Client: The target is UPF0342 protein SP_1372: MSNIYDSANELSRGLRGLPEYKAVKAAKDAIAADAEASKIFTDYLAFQEEIQKLAQTGQMPDASFQAKMEGFGKQIQGNSLLSEFFTKQQQLAIYLSDIEKIVFEPVSELLK

The starting nanobody, numbered sequentially, is: QVQLVESGGGMVQPGGSLRLSCAASGHESTLDWGSWVRRAPGKGPEWVSSIFPFTASILYADSVKGRFTISRDNAKNTLYLQMNSLKPEDTALYYCAKKTDSPVFNYFDWGQGTQVTVSS

Co-folded model of the target and the binder:
Amino acid sequence: MSNIYDSANELSRGLRGLPEYKAVKAAKDAIAADAEASKIFTDYLAFQEEIQKLAQTGQMPDASFQAKMEGFGKQIQGNSLLSEFFTKQQQLAIYLSDIEKIVFEPVSELLK
Amino acid sequence: QVQLVESGGGMVQPGGSLRLSCAASGHESTLDWGSWVRRAPGKGPEWVSSIFPFTASILYADSVKGRFTISRDNAKNTLYLQMNSLKPEDTALYYCAKKTDSPVFNYFDWGQGTQVTVSS
């Protein structure tokens, strides 16, 4: 077993132990336990697939699509469980971005 | 290839106010969301606030809620952070961050940062 794989597994265990990771997991569990929040979250995830398809075409969303996006934004802002999840997800995402830059800097140097 | 330039930092007394600006240039800015992140000396990055243009969602870290206000001027492609009731613990290098679309790395791009120092 190479030392690099041991290091990767250690990092993975460290990530699961982060307060930021645990906060996201707790917020997701809270959404799952609430019928209203779960419904909005499920509908939002389905809509994200539509966003992804649109992004692949390179086209800007039309007014109807933008109104739907704004509607989800208002639903998320008006639901404390969803707002908490997205807040904690942002905190985790920033942390992960910093770690990824550290890990992949050697590869980034080669791609310059 | 988004370029981000932060400005508006400086030295201020506790209780004071500053307004940070982040000018973005580049092709991908129209669909992106904006974030402010700060890094105090010797500490890792701390997310401060995000604004999501399409969903109209605005999120704040608990440590700044009620004191900071994020806003965006889409015509100028500029992100702002109004910081009121500043405290010494707000002292940090403040970055605006935008999610990048890299085929290898798909996380955040940062500007160079603008220093905020709250002297006690």

Consultant: All structures and binding outcomes here are computed predictions, not measurements.

Client: Does methionine in place of binder Asp101, with arginine in place of Phe108, disrupt association with the target?

Consultant: No, predicted association is strongly promoted, and this becomes the reference. In CDR3, Asp101 has no stable partner, whereas Met101 meets the target's hydrophobic Ile51. Arg108 gives up phenylalanine's contacts with target Ala93, Ile94, Ser97 and Lys101. The binder also repositions, and neither swap can take sole credit.

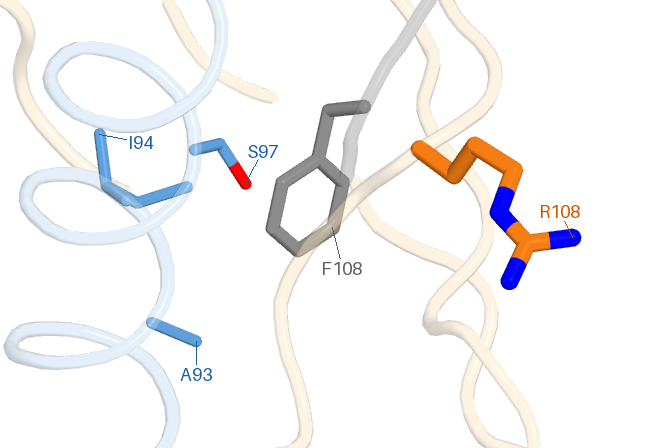
Arginine (orange) in place of Phe108 (gray), with target Ala93, Ile94 and Ser97 (blue). Throughout, dashed lines are the polar contacts of just the one model drawn; only those that persist from model to model count as bonds in the text.

Client: Comment on whether aspartate in place of Asn106 favours or disfavours binding.

Consultant: It does neither in the predictions, so the reference stands. This CDR3 asparagine touches target Leu96 and Ser97 and hydrogen-bonds to Glu100. Aspartate loses those contacts and puts like charges together, suggesting they matter little.

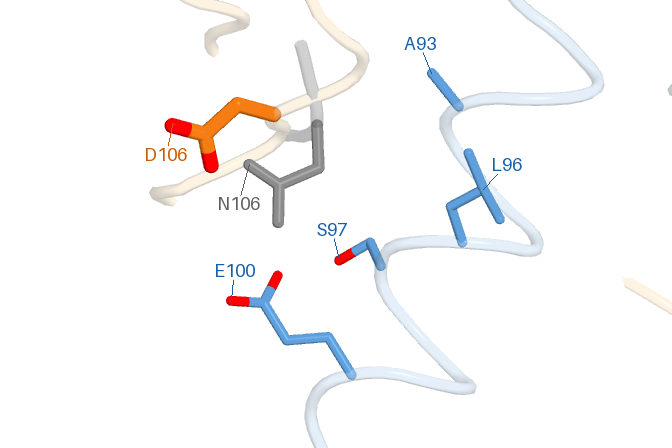
Aspartate in place of Asn106, with target Leu96, Ser97 and Glu100.

Client: Tell me plainly whether leucine in place of Phe54 helps or harms binding.

Consultant: Neither, really, as modelled, and Phe54 stays. Leucine keeps this CDR2 position against target Gln66 and Met69 but loses Pro61, so a smaller hydrophobic group apparently suffices.

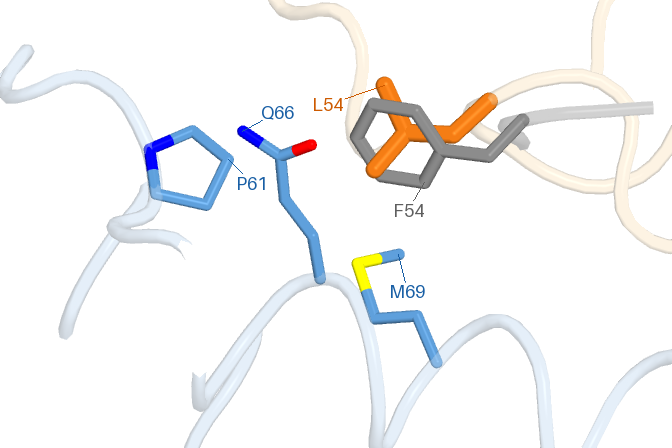
Leucine in place of Phe54, with target Pro61, Gln66 and Met69.

Client: Is tyrosine in place of Phe52, with proline in place of Leu59, likely to hurt the interaction?

Consultant: Yes, it is predicted to hurt. These CDR2 positions lose target Tyr44 and Gly73, and Ser83 and Phe86, respectively. Binder Ile58 also loses its backbone hydrogen bond to target Gln77. Proline may distort the strand, but this trial cannot separate the swaps.

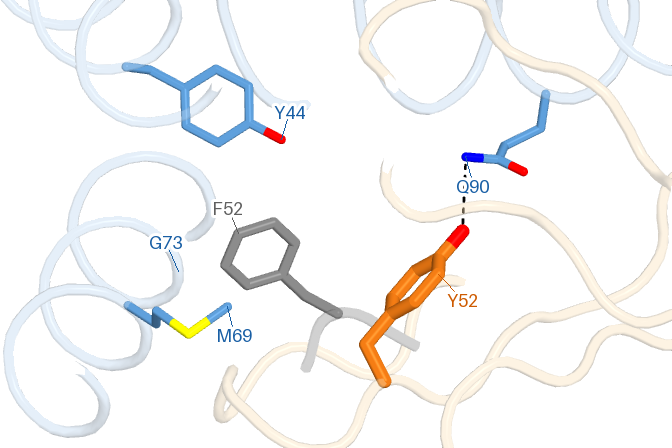
Tyrosine in place of Phe52, with target Tyr44, Met69 and Gly73.

Client: Would histidine in place of Phe52, with serine in place of Tyr107, improve our hit?

Consultant: No, a predicted setback. Histidine only grazes target Met69, leaving Tyr44 and Gly73. In CDR3, Tyr107 lies against target Ala93 and Ile94 and hydrogen-bonds to Gln90 and, through its backbone, Ser97. Serine keeps none of this, perhaps being too short.

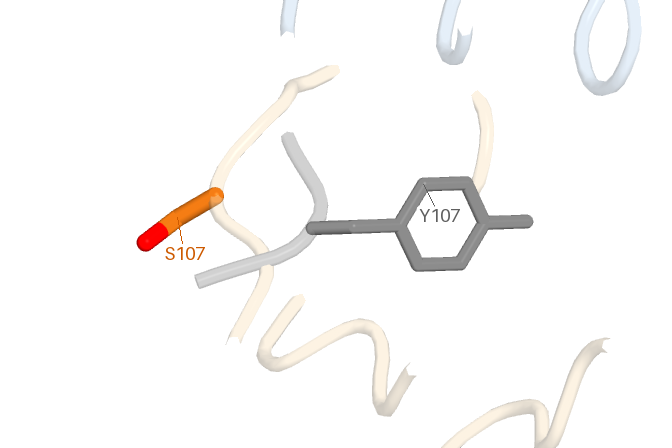
Serine in place of Tyr107, with the old binder overlaid on the new pose and no target residue near enough to draw.

Client: Does threonine in place of Ala56, with lysine in place of Leu59, disrupt association?

Consultant: Yes, predicted association is severely disrupted. In the reference's CDR2, Ala56 adjoins target Glu70 and Gly73, and Leu59 meets Ser83 and Phe86. Added bulk and charge may fit poorly, but the variant has no reliable placement to interpret.

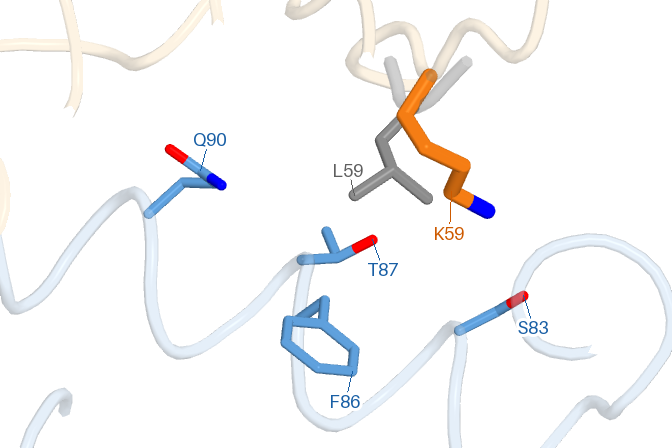
Lysine in place of Leu59, with target Ser83 and Phe86.

Client: Does asparagine in place of Ser50 favour or disfavour binding?

Consultant: It disfavours predicted binding. At this CDR2 position, both residues touch and hydrogen-bond to target Gln90, so local contacts don't explain it. Elsewhere, losses include binder Trp47's contact with target Gln91.

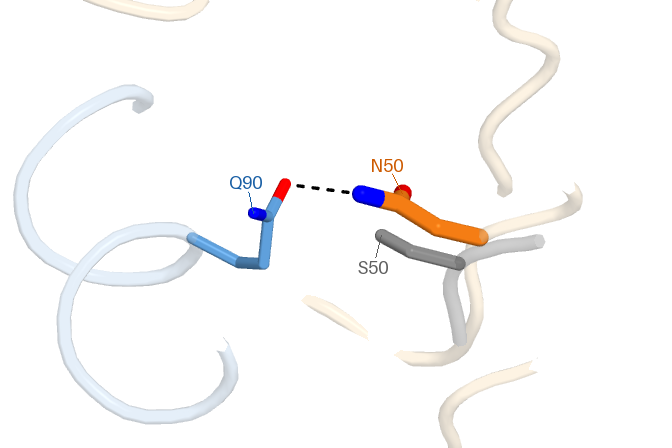
Asparagine in place of Ser50, with target Gln90.

Client: Does histidine in place of Ser50, with tyrosine in place of Met101, help or harm?

Consultant: It harms predicted binding greatly. Histidine still touches target Gln90 but lacks serine's hydrogen bond, while tyrosine keeps target Ile51 and adds Gln52. Either ring might crowd its surroundings.

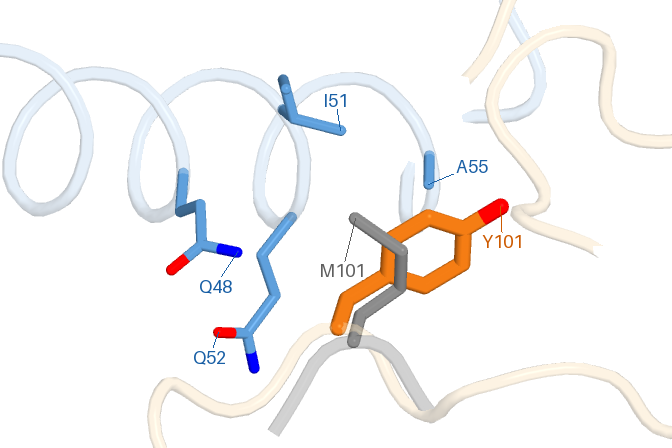
Tyrosine in place of Met101, with target Ile51 and Gln52.

Client: Could you tell me whether methionine in place of Phe54, with threonine in place of Tyr107, hurts the interaction?

Consultant: Yes, it is expected to. Methionine retains target Gln66 and Met69, as the tolerated leucine does. Threonine merely brushes target Ser97 and Glu100, making the loss of tyrosine's ring and hydrogen bonds the likelier cause.

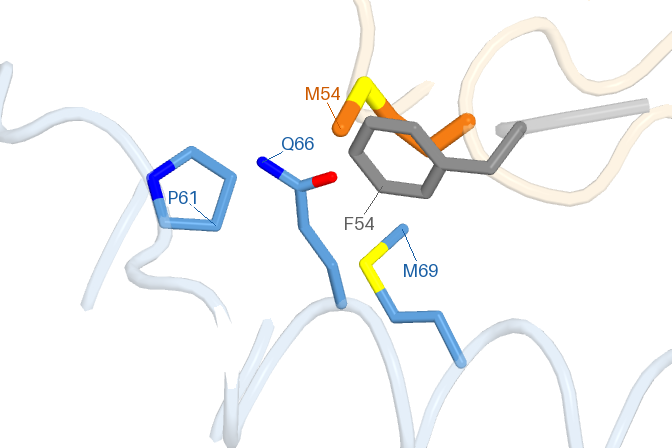
Methionine in place of Phe54, with target Pro61, Gln66 and Met69.

Client: Would aspartate in place of Ser35, with isoleucine in place of Ser50, improve on the reference?

Consultant: No, a computed setback. Position 35, in CDR1, hardly reaches target Gln90 either way. Isoleucine has no hydroxyl and loses Ser50's hydrogen bond to that glutamine, though aspartate's charge could also contribute.

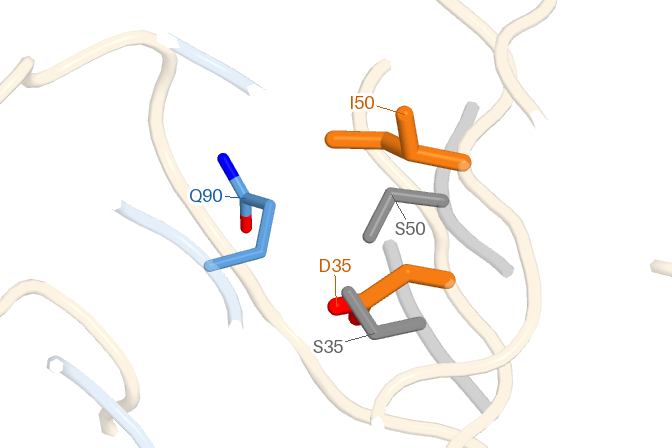
Isoleucine in place of Ser50 and aspartate in place of Ser35, with target Gln90.

Client: Does arginine in place of Phe52, with methionine in place of Phe54, disrupt association?

Consultant: Yes, modelled association is disrupted. Arginine trades ring contacts with target Tyr44 and Gly73 for a hydrogen bond to Tyr44, and methionine again loses target Pro61. That bond may be poor compensation for an aromatic surface.

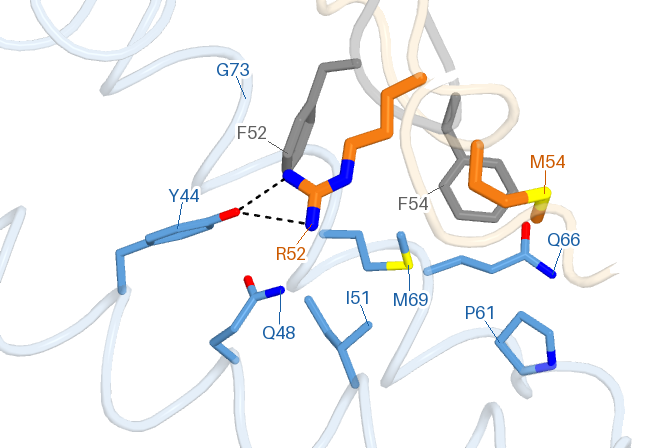
Methionine in place of Phe54 and arginine in place of Phe52, with target Tyr44, Pro61 and Met69.

Client: Comment on whether glutamate in place of Phe54, with valine in place of Tyr107, favours or disfavours binding.

Consultant: It strongly disfavours predicted binding. Glutamate only skims target Tyr44, Ile51 and Met69, and valine holds none of tyrosine's contacts. Charge beside a hydrophobic patch plausibly compounds the loss of both rings.

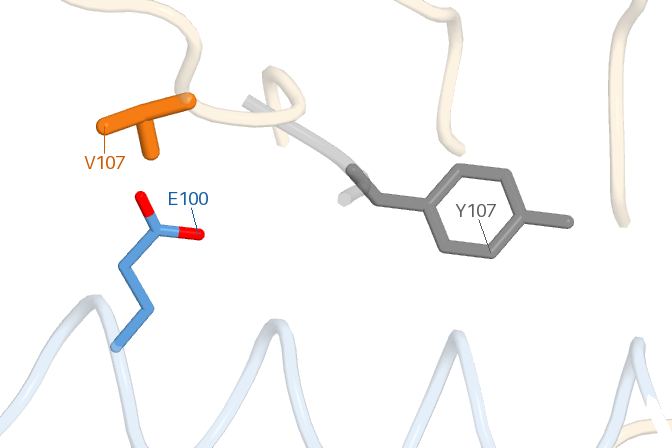
Valine in place of Tyr107, with target Glu100 and the old binder overlaid on the new pose.

Client: Tell me plainly whether histidine in place of Trp33, with glutamine in place of Phe105, helps or harms.

Consultant: It harms predicted binding badly. In the reference, CDR1's Trp33 rests against target Phe86, and CDR3's Phe105 against target Gln89. Losing nonpolar surface may matter, but the new arrangement is too uncertain to tell.

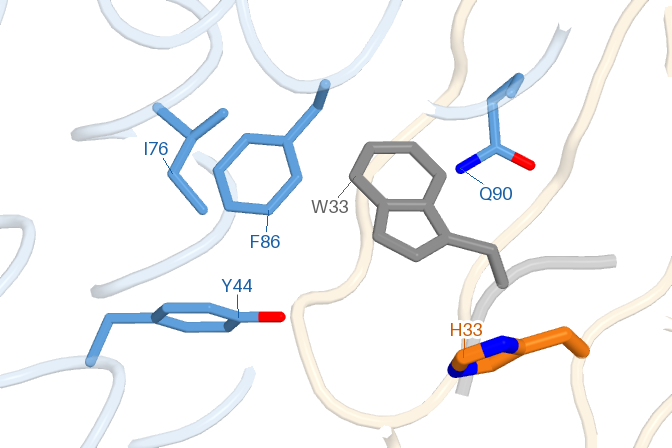
Histidine in place of Trp33, with target Tyr44, Ile76 and Phe86.

Client: Is glycine in place of Ile58, with serine in place of Lys99, likely to hurt the interaction?

Consultant: No, it is predicted to help greatly, and both swaps enter the reference. In CDR2, glycine preserves the backbone hydrogen bond to target Gln77. In CDR3, serine drops lysine's bond to target Gln89 and just reaches Gln90. Binder Phe52 gains target Phe72 and binder Met101 gains Met69, so smaller residues may let others settle closer.

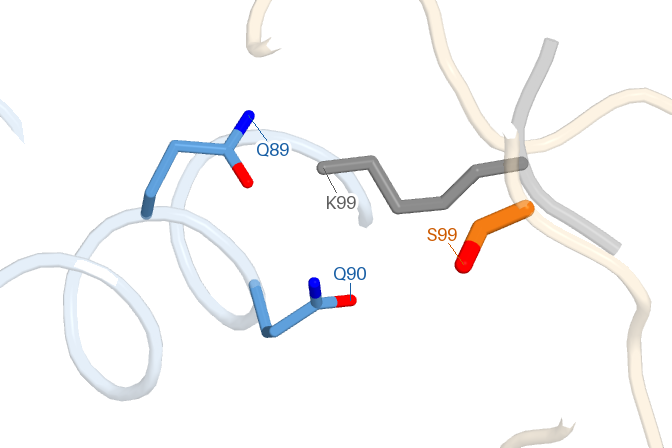
Serine in place of Lys99, with target Gln89 and Gln90.

Client: Would glutamate in place of Phe105, with asparagine in place of Arg108, improve our hit?

Consultant: No, a lateral change in the predictions, so neither is kept. Neither CDR3 position has a lasting target contact in this reference, which may explain the tolerance. Glutamate gains none, and asparagine only grazes target Glu100.

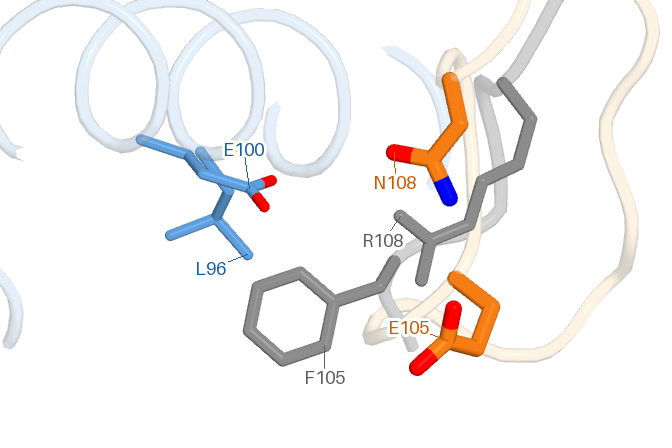
Glutamate in place of Phe105 and asparagine in place of Arg108, with target Leu96 and Glu100.

Client: Does tyrosine in place of Phe52, alone, disrupt association?

Consultant: No, predicted association is promoted, making this the reference. The ring keeps target Tyr44, Met69 and Gly73, loses Phe72, and adds a hydrogen bond to Gln48, presumably through its hydroxyl. Binder Trp33 also gains target Tyr44 and Ile76. The earlier setback with this tyrosine may therefore reflect the accompanying proline or the different reference.

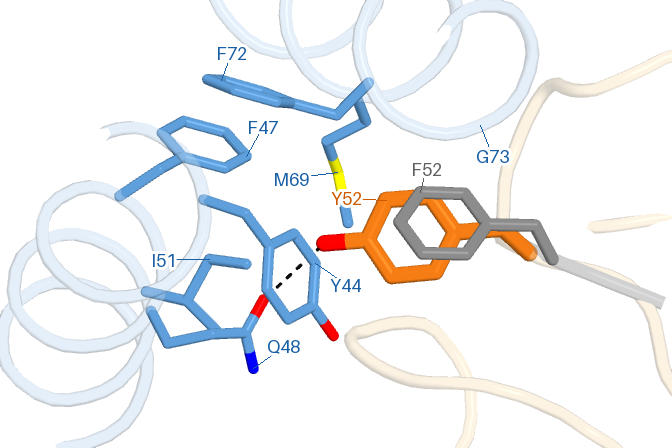
Tyrosine in place of Phe52, with target Tyr44, Gln48, Met69 and Gly73.

Client: Does lysine in place of Ser99 favour or disfavour binding?

Consultant: It disfavours computed binding. Serine now hydrogen-bonds to target Gln90; lysine leans on that residue and bonds to Gln89 instead. Binder Met101 loses target Phe41 and Phe86, suggesting the long side chain displaces useful hydrophobic contacts.

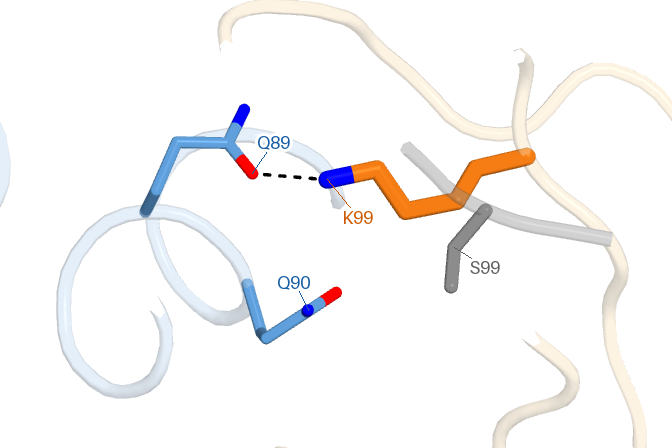
Lysine in place of Ser99, with target Gln89 and Gln90.

Client: Does isoleucine in place of Ser50, with methionine in place of Ser99, help or harm?

Consultant: It harms predicted binding greatly. Both new side chains meet target Gln90, replacing Ser50's contact with target Phe86 and Ser99's hydrogen bond. The binder shifts, and its Tyr52 loses target Tyr44 and Gln48. There seems to be little room here.

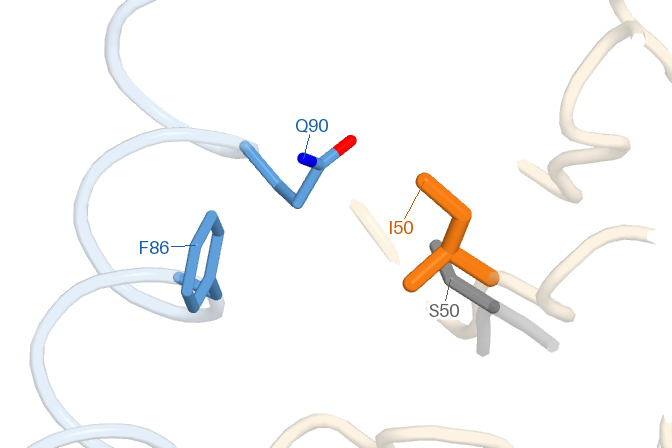
Isoleucine in place of Ser50, with target Phe86 and Gln90.

Client: Could you tell me whether phenylalanine in place of Trp33 hurts the interaction?

Consultant: Yes, it is predicted to hurt severely. Tryptophan hydrogen-bonds to target Tyr44 and touches Ile76 and Phe86. Phenylalanine, smaller and lacking the ring NH, keeps none of these, and binder Tyr52 loses partners too. Being aromatic is apparently not enough.

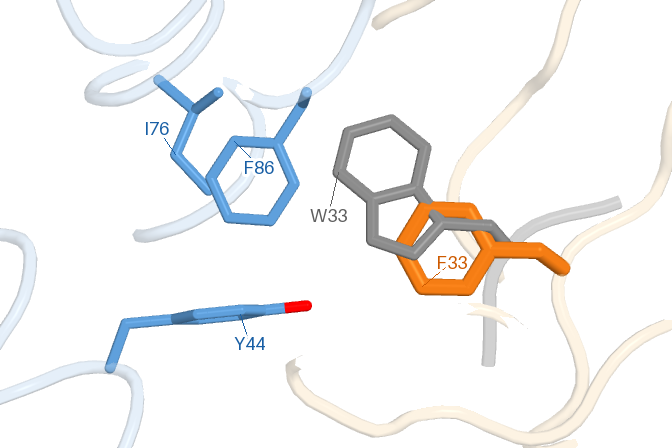
Phenylalanine in place of Trp33, with target Tyr44, Ile76 and Phe86.

Client: Which design ranks highest overall?

Consultant: The one carrying Tyr52, Gly58, Ser99, Met101 and Arg108. Its interface is confidently modelled, and it is predicted to bind far better than the start: QVQLVESGGGMVQPGGSLRLSCAASGHESTLDWGSWVRRAPGKGPEWVSSIYPFTASGLYADSVKGRFTISRDNAKNTLYLQMNSLKPEDTALYYCAKSTMSPVFNYRDWGQGTQVTVSS

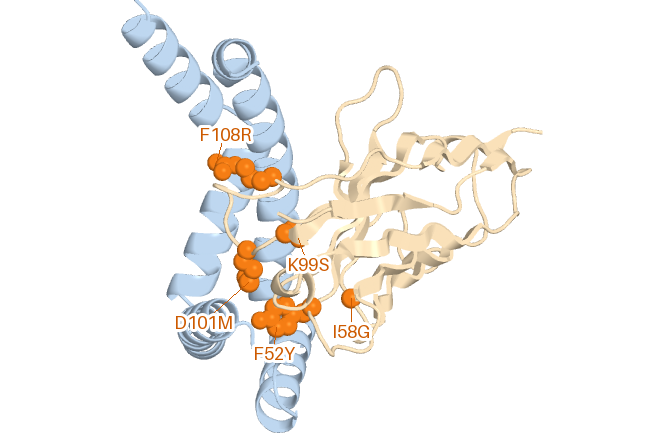
The final complex, with the target pale blue, the binder pale orange and side chains differing from the start as orange spheres.

Client: What does this target want from a binder?

Consultant: The predictions favour aromatic side chains that also hydrogen-bond to the target's helices: binder Trp33 to target Tyr44, Tyr52 to Gln48, and probably Tyr107 to Gln90. Hydrophobic residues accompany them, with binder Phe54 against target Met69, Leu59 against Phe86, and Met101 among Phe41, Tyr44, Phe85 and Phe86, although positions 59, 101 and 107 are never varied alone. The unchanged framework covers target Ile94 and forms a salt bridge with Asp98.

They also favour small serines at binder positions 50 and 99, near target Phe86 and Gln90, while binder positions 105, 106 and 108 appear more forgiving. They argue against enlarging those serines or shrinking Trp33 and, on the weaker evidence of paired swaps, against shrinking Tyr107, charge at 52, 54 or 59, and proline at 59.